Mutating a nanobody against a CdiI immunity protein

The target was a CdiI immunity protein domain-containing protein from Micromonosporaceae.

Target sequence: MTDIGSSGLPESLRARIAERSALSPIDKVRALLHGYVHDADSFDEVREELRDTAETSTLFLEQYLVALETILSEPQPEGTLLRLVAGDGNRGLDDPTDASAAAYLRRLLETLRSVIASAKG

Starting nanobody, numbered sequentially along the chain: QVQLQESGGGLVQAGGSLRLSCAASGRTSYIEYMGWFRQAPGKEREFVATVNLKDGSIVYADFVKGRFTLSRDNAKNMVYLQMNSLKPEDTAVYYCGAWEFSDDDDAPIDRLYWGQGTQVTVSS

Modelled complex:
Amino acid sequence: MTDIGSSGLPESLRARIAERSALSPIDKVRALLHGYVHDADSFDEVREELRDTAETSTLFLEQYLVALETILSEPQPEGTLLRLVAGDGNRGLDDPTDASAAAYLRRLLETLRSVIASAKG
Amino acid sequence: QVQLQESGGGLVQAGGSLRLSCAASGRTSYIEYMGWFRQAPGKEREFVATVNLKDGSIVYADFVKGRFTLSRDNAKNMVYLQMNSLKPEDTAVYYCGAWEFSDDDDAPIDRLYWGQGTQVTVSS
Repeated sequence: MTDIGSSGLPESLRARIAERSALSPIDKVRALLHGYVHDADSFDEVREELRDTAETSTLFLEQYLVALETILSEPQPEGTLLRLVAGDGNRGLDDPTDASAAAYLRRLLETLRSVIASAKG
Repeated sequence: QVQLQESGGGLVQAGGSLRLSCAASGRTSYIEYMGWFRQAPGKEREFVATVNLKDGSIVYADFVKGRFTLSRDNAKNMVYLQMNSLKPEDTAVYYCGAWEFSDDDDAPIDRLYWGQGTQVTVSS
């Protein structure tokens, strides 16, 4: 399905979207975590919210996917991934380490891939 | 979470008028733009009109040419599209859209919402 948010937007809105699209991969992952994870009661809720978004637009979700791939494929300063998940995501991890945080982010990445693929199928 | 509900579509003769409504509900404090877009069968979705909720500025697509007027009720997070002098080429599904942006370093948010759409059919 074609992303309905990509066509014919007025200049001021396109500029605003471009401004947000230029954020760093880290800041995009922070936006994903605050928008969908921070206040969620369960991962099932995270999945449902992402699916609902994908059914209406994948504009930012596709950017979040690339951002997650980027931060997980590159070395990060010690503590960075933990601060994302425990802080921005408000997730208490049983083992509060970067490795545990990376595992959570990989789960989120796989979920995001799935909901985007389903919306485009 | 934001939900958008459109209403006001229908069947009207050329030259007639319709008024579309869109209500935004839920956590609406970060909505920065709201507007109307339309999609005719076999065509891409196209911009009709938007309002910037921070400064009140309104932008219309060129084809509107004064026939449509966008207005809002900020207290209720409502936007309206008054469509006058309707033509058969205005036939489309009309979608309400809302853009949520937050520059708050403690809670960055970037989300786009669309309603389900309301059909407008203009008979010749």

Every structure and binding outcome described here was predicted by computation, not measured.

1. The first design changed CDR3, with valine in place of Trp99, glutamine in place of Asp103 and methionine in place of Asp105. Trp99 had rested on target Leu13, Asp103 had formed salt bridges with target Arg16 and Arg20, and the Asp105 backbone had hydrogen-bonded to target Arg30. Computed binding went down, so the starting sequence remained the working design. Val99 and Met105 kept the old contacts, but Gln103 only grazed the arginines, making the lost charge pairing a plausible cause.

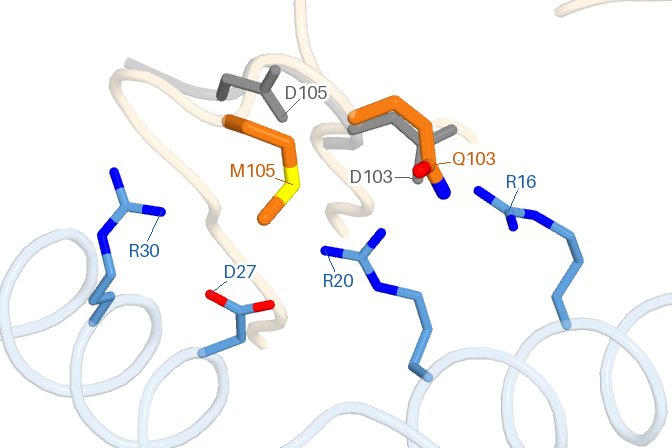
Glutamine in place of Asp103 and methionine in place of Asp105, with old side chains gray, new ones orange, and target Arg16, Arg20 and Arg30 blue. The close-ups each come from a single predicted structure, whose polar contacts are dashed; only those that persist from model to model count as bonds in the text.

2. Next came phenylalanine in place of Tyr33 in CDR1, with tyrosine in place of Trp99 and proline in place of Leu112 in CDR3. Tyr33 had touched target Ser12 and Leu13, Trp99 had shared that leucine, and Leu112 had skimmed target Ser57. This ranked better and became the working design. Phe33 additionally reached target Arg16, Tyr99 added target Leu9, and Pro112 met target Thr53. Better coverage of the leucines and a stiffer loop may both have contributed, though no mutation was tested alone.

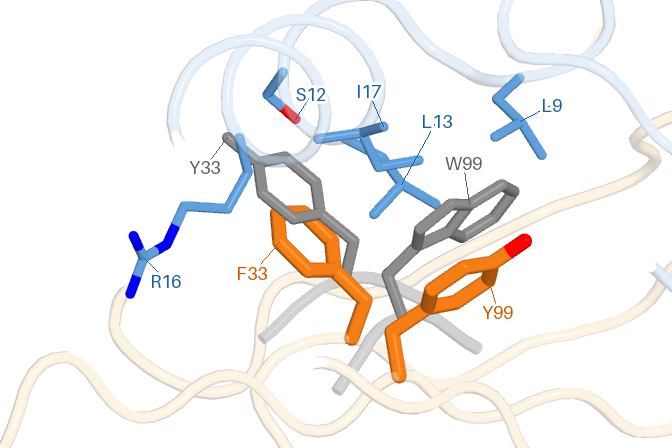
Phenylalanine in place of Tyr33 and tyrosine in place of Trp99, near target Leu9, Ser12, Leu13 and Arg16.

3. This design had alanine in place of Thr50 in CDR2, plus aspartate in place of Pro108 and lysine in place of Arg111 in CDR3. Thr50 had touched target Pro10, and Pro108 had lain against target Arg30, Ala31 and His34. Arg111 had contacted target Gly35 and Tyr36 and paired with target Glu49. The set was predicted to weaken binding greatly and was dropped. No reliable binding arrangement emerged, so contacts could not explain the result, though putting a charge where proline had packed may have been costly.

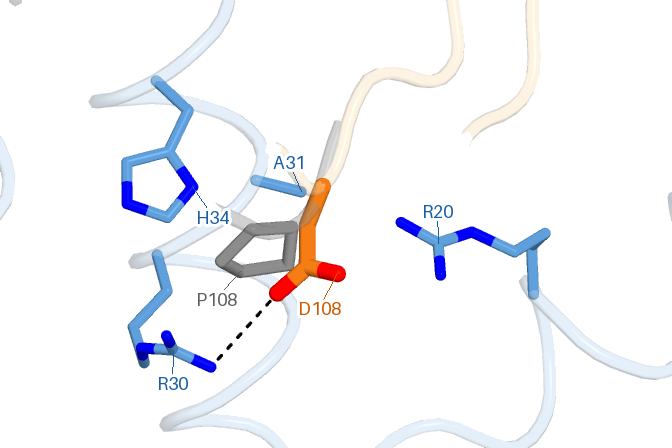
Aspartate in place of Pro108, with target Arg30, Ala31 and His34.

4. Lysine went in place of Thr50, proline in place of Phe101 and tryptophan in place of Arg111. Thr50 and Arg111 had the contacts just described, while Phe101 in CDR3 had nestled among target Leu13, Arg16, Ile17, Arg20 and Phe60. The design ranked far worse and was set aside. The nanobody docked differently, with Lys50 and Trp111 engaging target Glu19 and Pro101 finding no stable partner. Removing the aromatic ring from a largely hydrophobic pocket probably helped undo the original fit.

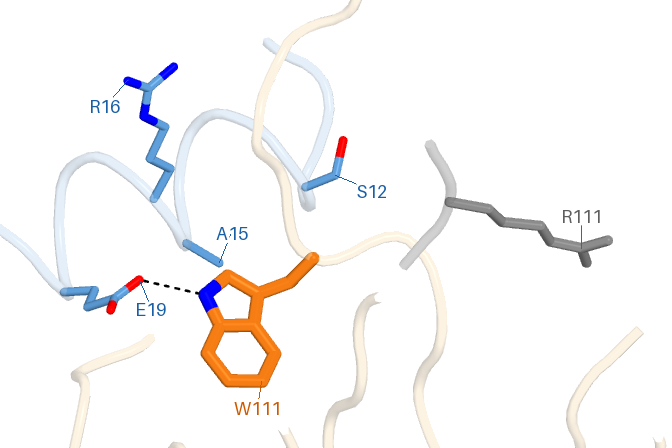
Tryptophan in place of Arg111 near target Ala15 and Glu19, with the old binder overlaid on the new pose.

5. A single CDR3 mutation put glycine in place of Ala107, which had leaned on target His34. Computed binding went up, and this became the working design. Gly107 itself hardly touched the target, but the nanobody shifted. Binder Asp106 gained a hydrogen bond to target His34 and contact with target His38, and binder Gln1 bonded to target Glu49. Some links were lost, including the salt bridge from binder Arg27 to target Asp39. Glycine's small size and backbone freedom probably let its neighbours settle more favorably.

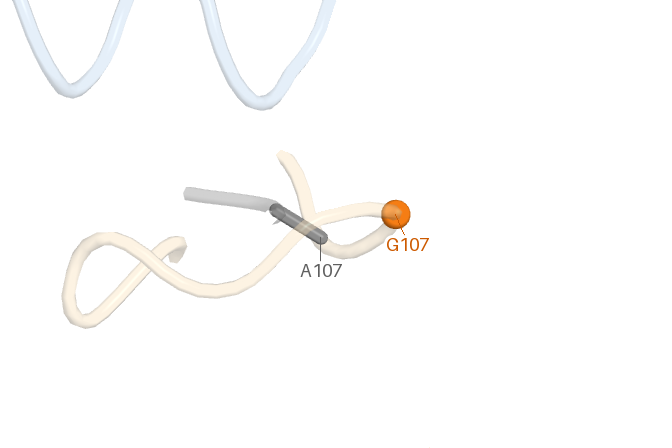
Glycine in place of Ala107, with the old binder overlaid on the new pose and no target residue near enough to draw.

6. CDR3 then received serine in place of Asp105, threonine in place of Asp106 and threonine in place of Ile109. Asp105 had brushed target His34, Asp106 had held target His34 and His38, and Ile109 had covered target Gly35 and Tyr36. The combination was expected to hurt badly and was not kept. Ser105 made a backbone hydrogen bond to target His34, but Thr106 made little contact. Thr109 bonded to target Tyr64, while binder Asp110 lost its bond to that tyrosine and binder Arg111 lost target Asp52 and Thr56. The damage may have come through these disturbed neighbours.

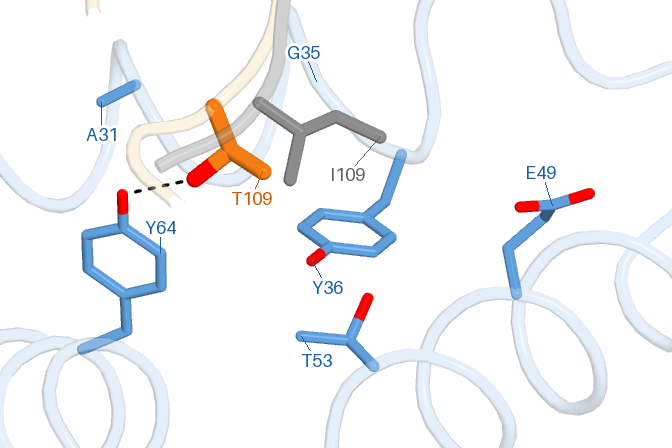
Threonine in place of Ile109, with target Gly35, Tyr36 and Tyr64.

7. The next CDR3 mutations were threonine in place of Asp103, asparagine in place of Asp110 and lysine in place of Arg111. Asp103 had paired with target Arg16. Asp110 had paired with target Arg20, touched target Phe60 and hydrogen-bonded to target Tyr64. Arg111 by now had a salt bridge to target Asp52 and hydrogen bonds to target Thr53 and Thr56. Computed binding fell sharply, leaving the working design unchanged. The placement was too uncertain to read, but two negative charges facing arginines were gone, and lysine probably could not reproduce arginine's spread of hydrogen bonds.

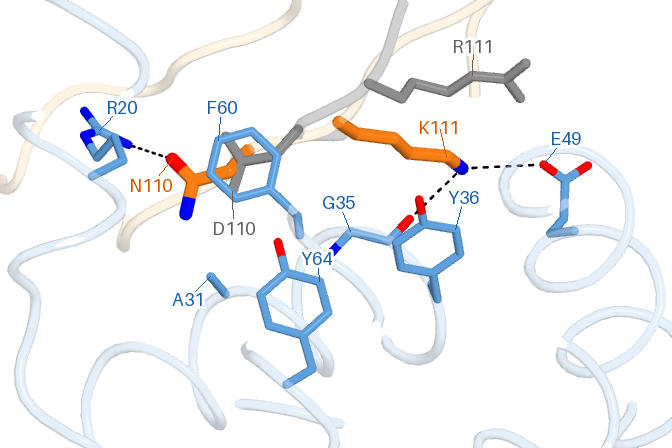
Asparagine in place of Asp110 and lysine in place of Arg111, with target Arg20, Tyr36, Glu49, Phe60 and Tyr64.

8. Aspartate in place of Glu32 in CDR1 was combined with glutamine in place of Asp106 and serine in place of Gly107. Glu32 had formed a salt bridge with target Arg16, Asp106 had engaged target His34 and His38, and Gly107 had grazed target His34 and Gly35. This was expected to be a much weaker binder and was discarded. Asp32 kept the salt bridge, but Gln106 made only glancing contacts and binder Ile109 left target Gly35 and Tyr36. Some contacts from before the glycine mutation returned, suggesting that the loop had slipped back toward its earlier position.

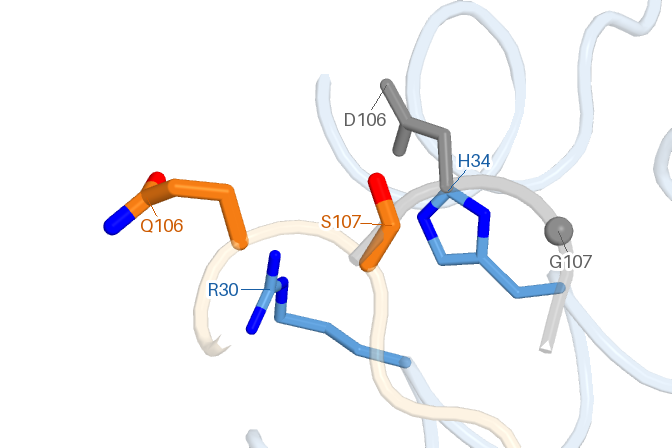
Glutamine in place of Asp106 and serine in place of Gly107 near target Arg30 and His34, with the old binder overlaid on the new pose.

9. This design carried glutamate in place of Phe101, valine in place of Asp110 and threonine in place of Pro112. Phe101 had filled the pocket around target Leu13, Ile17 and Phe60, Asp110 had bonded to target Arg20 and Tyr64, and Pro112 had sat against target Thr56 and Ser57. It ranked far worse and went no further. No dependable complex was predicted. The likely trouble was a charge in a hydrophobic site, together with a nonpolar side chain where a salt bridge had been.

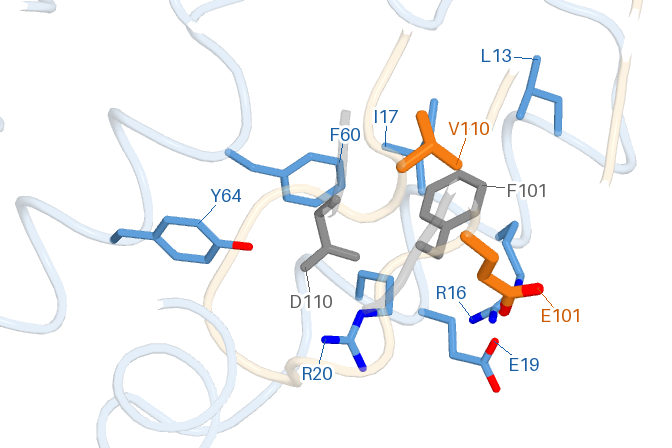
Glutamate in place of Phe101 and valine in place of Asp110, overlaid on the earlier pose beside target Leu13, Ile17, Arg20, Phe60 and Tyr64.

10. Another CDR3 set placed aspartate in place of Ser102, threonine in place of Asp106 and tyrosine in place of Asp110. Ser102 had only skimmed target Arg20 and Ala31, whereas Asp106 had bonded to target His34 and Asp110 to target Arg20 and Tyr64. Predicted binding weakened greatly, so the working design stayed. With no settled pose to inspect, one possibility was that tyrosine both removed the salt bridge and crowded the site.

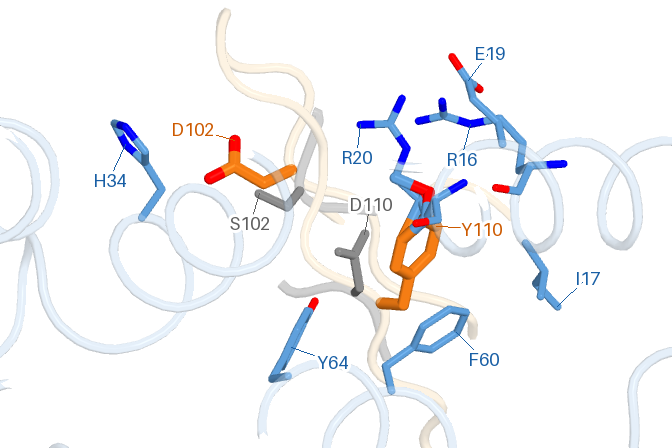
Tyrosine in place of Asp110 and aspartate in place of Ser102, with target Arg20, His34, Phe60 and Tyr64.

11. Alanine in place of Tyr99 came with leucine in place of Ser102 and threonine in place of Asp105. Tyr99 had covered target Leu9 and Leu13, while the other two had made only faint contact. These mutations were expected to hurt severely and were left behind. The nanobody could not be placed with confidence. Uncovering the leucines was a reasonable suspect, although the other mutations could have altered the loop's shape.

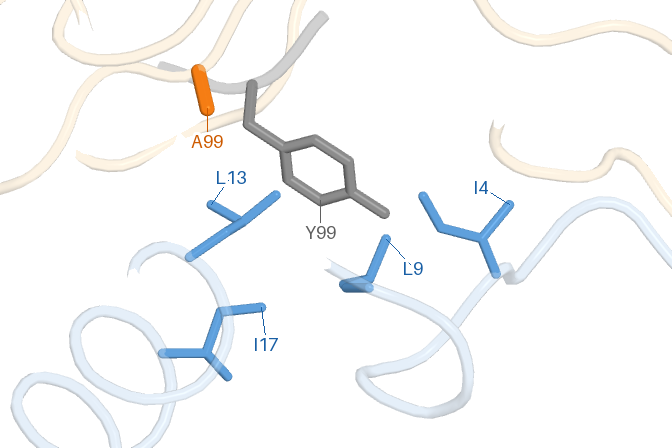
Alanine in place of Tyr99, with target Ile4, Leu9, Leu13 and Ile17.

12. All three CDRs changed, with serine in place of Phe33, leucine in place of Val59 and serine in place of Arg111. Phe33 had lain on target Ser12, Leu13 and Arg16, Val59 on target Pro10, and Arg111 had bonded to target Asp52, Thr53 and Thr56. Computed binding went down steeply, and the design was rejected. Its contacts could not be trusted, but serine was probably too short to replace either the ring's packing or arginine's polar network.

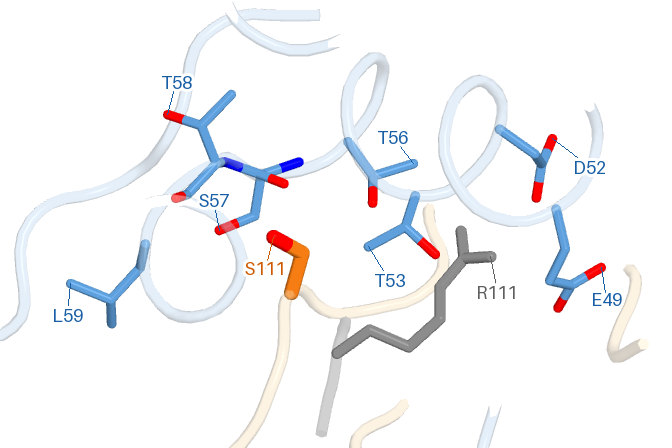
Serine in place of Arg111, overlaid on the earlier pose near target Asp52, Thr53 and Thr56.

13. In CDR3, glycine in place of Asp104 joined threonine in place of Asp106 and threonine in place of Ile109. Asp104 had lightly touched target Arg20, Arg30 and His34, Asp106 had held target His34 and His38, and Ile109 had covered target Gly35 and Tyr36. The set was predicted to strengthen binding and became the working design. The Gly104 backbone hydrogen-bonded to target His34, Thr106 lay against both histidines, and Thr109 retained isoleucine's contacts. Binder Trp114 also gained a bond to the backbone of target Thr56. Design 6 had the same threonines, so the difference lay in gaining Gly104, keeping Asp105, or both. Extra flexibility may have let the loop accommodate the threonines.

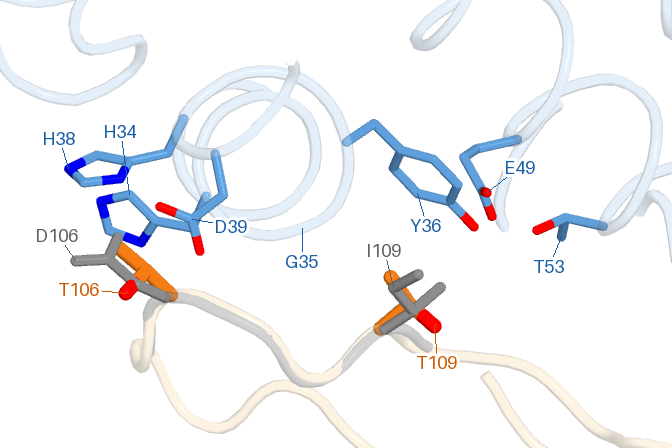
Threonine in place of both Asp106 and Ile109, with target His34, Gly35, Tyr36 and His38.

14. Valine was tried in place of Thr109, which had rested on target Gly35 and Tyr36. Computed binding was essentially unchanged, and threonine stayed. The similarly shaped valine made the same contacts, suggesting that the hydroxyl added little here.

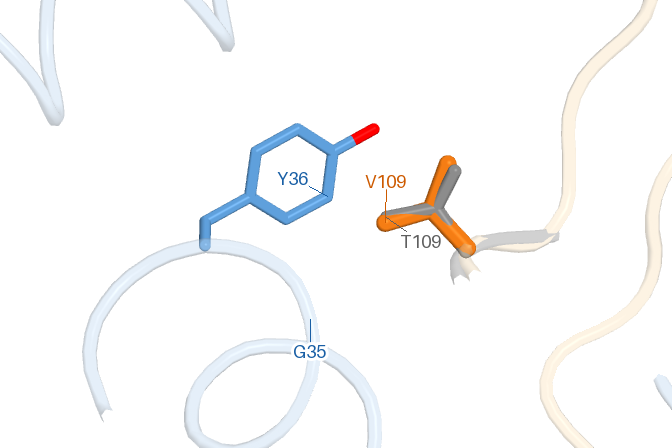
Valine in place of Thr109, with target Gly35 and Tyr36.

15. Isoleucine went in place of Glu32, tyrosine in place of Phe101 and histidine in place of Asp103. Glu32 had paired with target Arg16, Asp103 with target Arg16 and Arg20, and Phe101 had occupied the adjoining pocket. The design ranked far worse and was not adopted. No convincing pose was found. Losing both acidic partners of target Arg16 was a likely cause, and the added hydroxyl may have suited the pocket poorly.

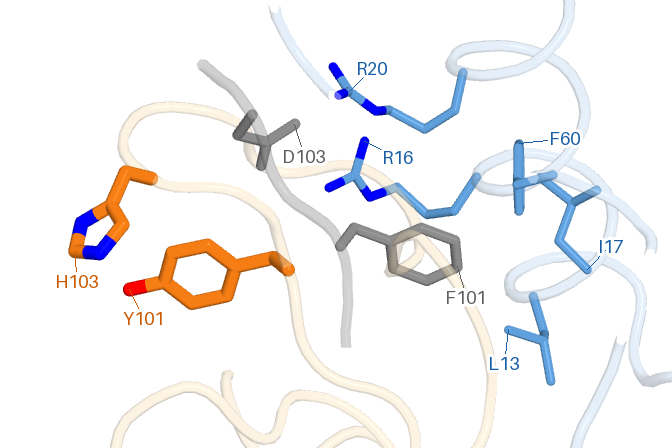
Histidine in place of Asp103 and tyrosine in place of Phe101, overlaid on the earlier pose with target Leu13, Arg16, Ile17, Arg20 and Phe60.

Design 13 was the best overall, with a confidently modelled interface, and was expected to be a much stronger binder than the starting nanobody. Its new residues were Phe33, Tyr99, Gly104, Thr106, Gly107, Thr109 and Pro112.

Final sequence: QVQLQESGGGLVQAGGSLRLSCAASGRTSYIEFMGWFRQAPGKEREFVATVNLKDGSIVYADFVKGRFTLSRDNAKNMVYLQMNSLKPEDTAVYYCGAYEFSDGDTGPTDRPYWGQGTQVTVSS

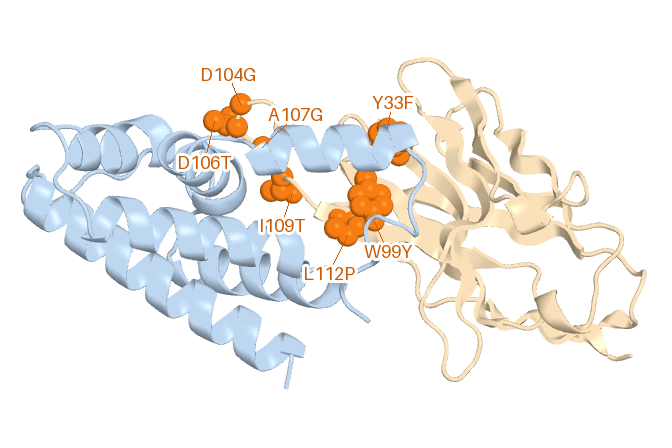
The whole final complex, with the target pale blue, the binder pale orange and the side chains that differ from the start as orange spheres.

The predictions favored a binder that covered the target's hydrophobic surface with aromatic rings. Binder Phe101 sat among target Leu13, Ile17 and Phe60, with binder Phe33 and Tyr99 also on that leucine. Framework Phe37, Phe47 and Trp114 extended the cover over target Ile4, Leu9 and Pro10.

They also favored matched charges: acidic side chains at binder positions 32, 103 and 110 facing target Arg16 and Arg20, and binder Arg111 reaching target Asp52, Thr53 and Thr56, with binder Pro112 alongside. Near target His34 to His38, the preferred CDR3 had glycines at 104 and 107, with either threonine or valine at 109.

Designs that removed those charges or the rings at binder positions 33, 99 and 101 all ranked worse. These are the changes the predictions advise against, although each came with other mutations and its individual cost remained unknown.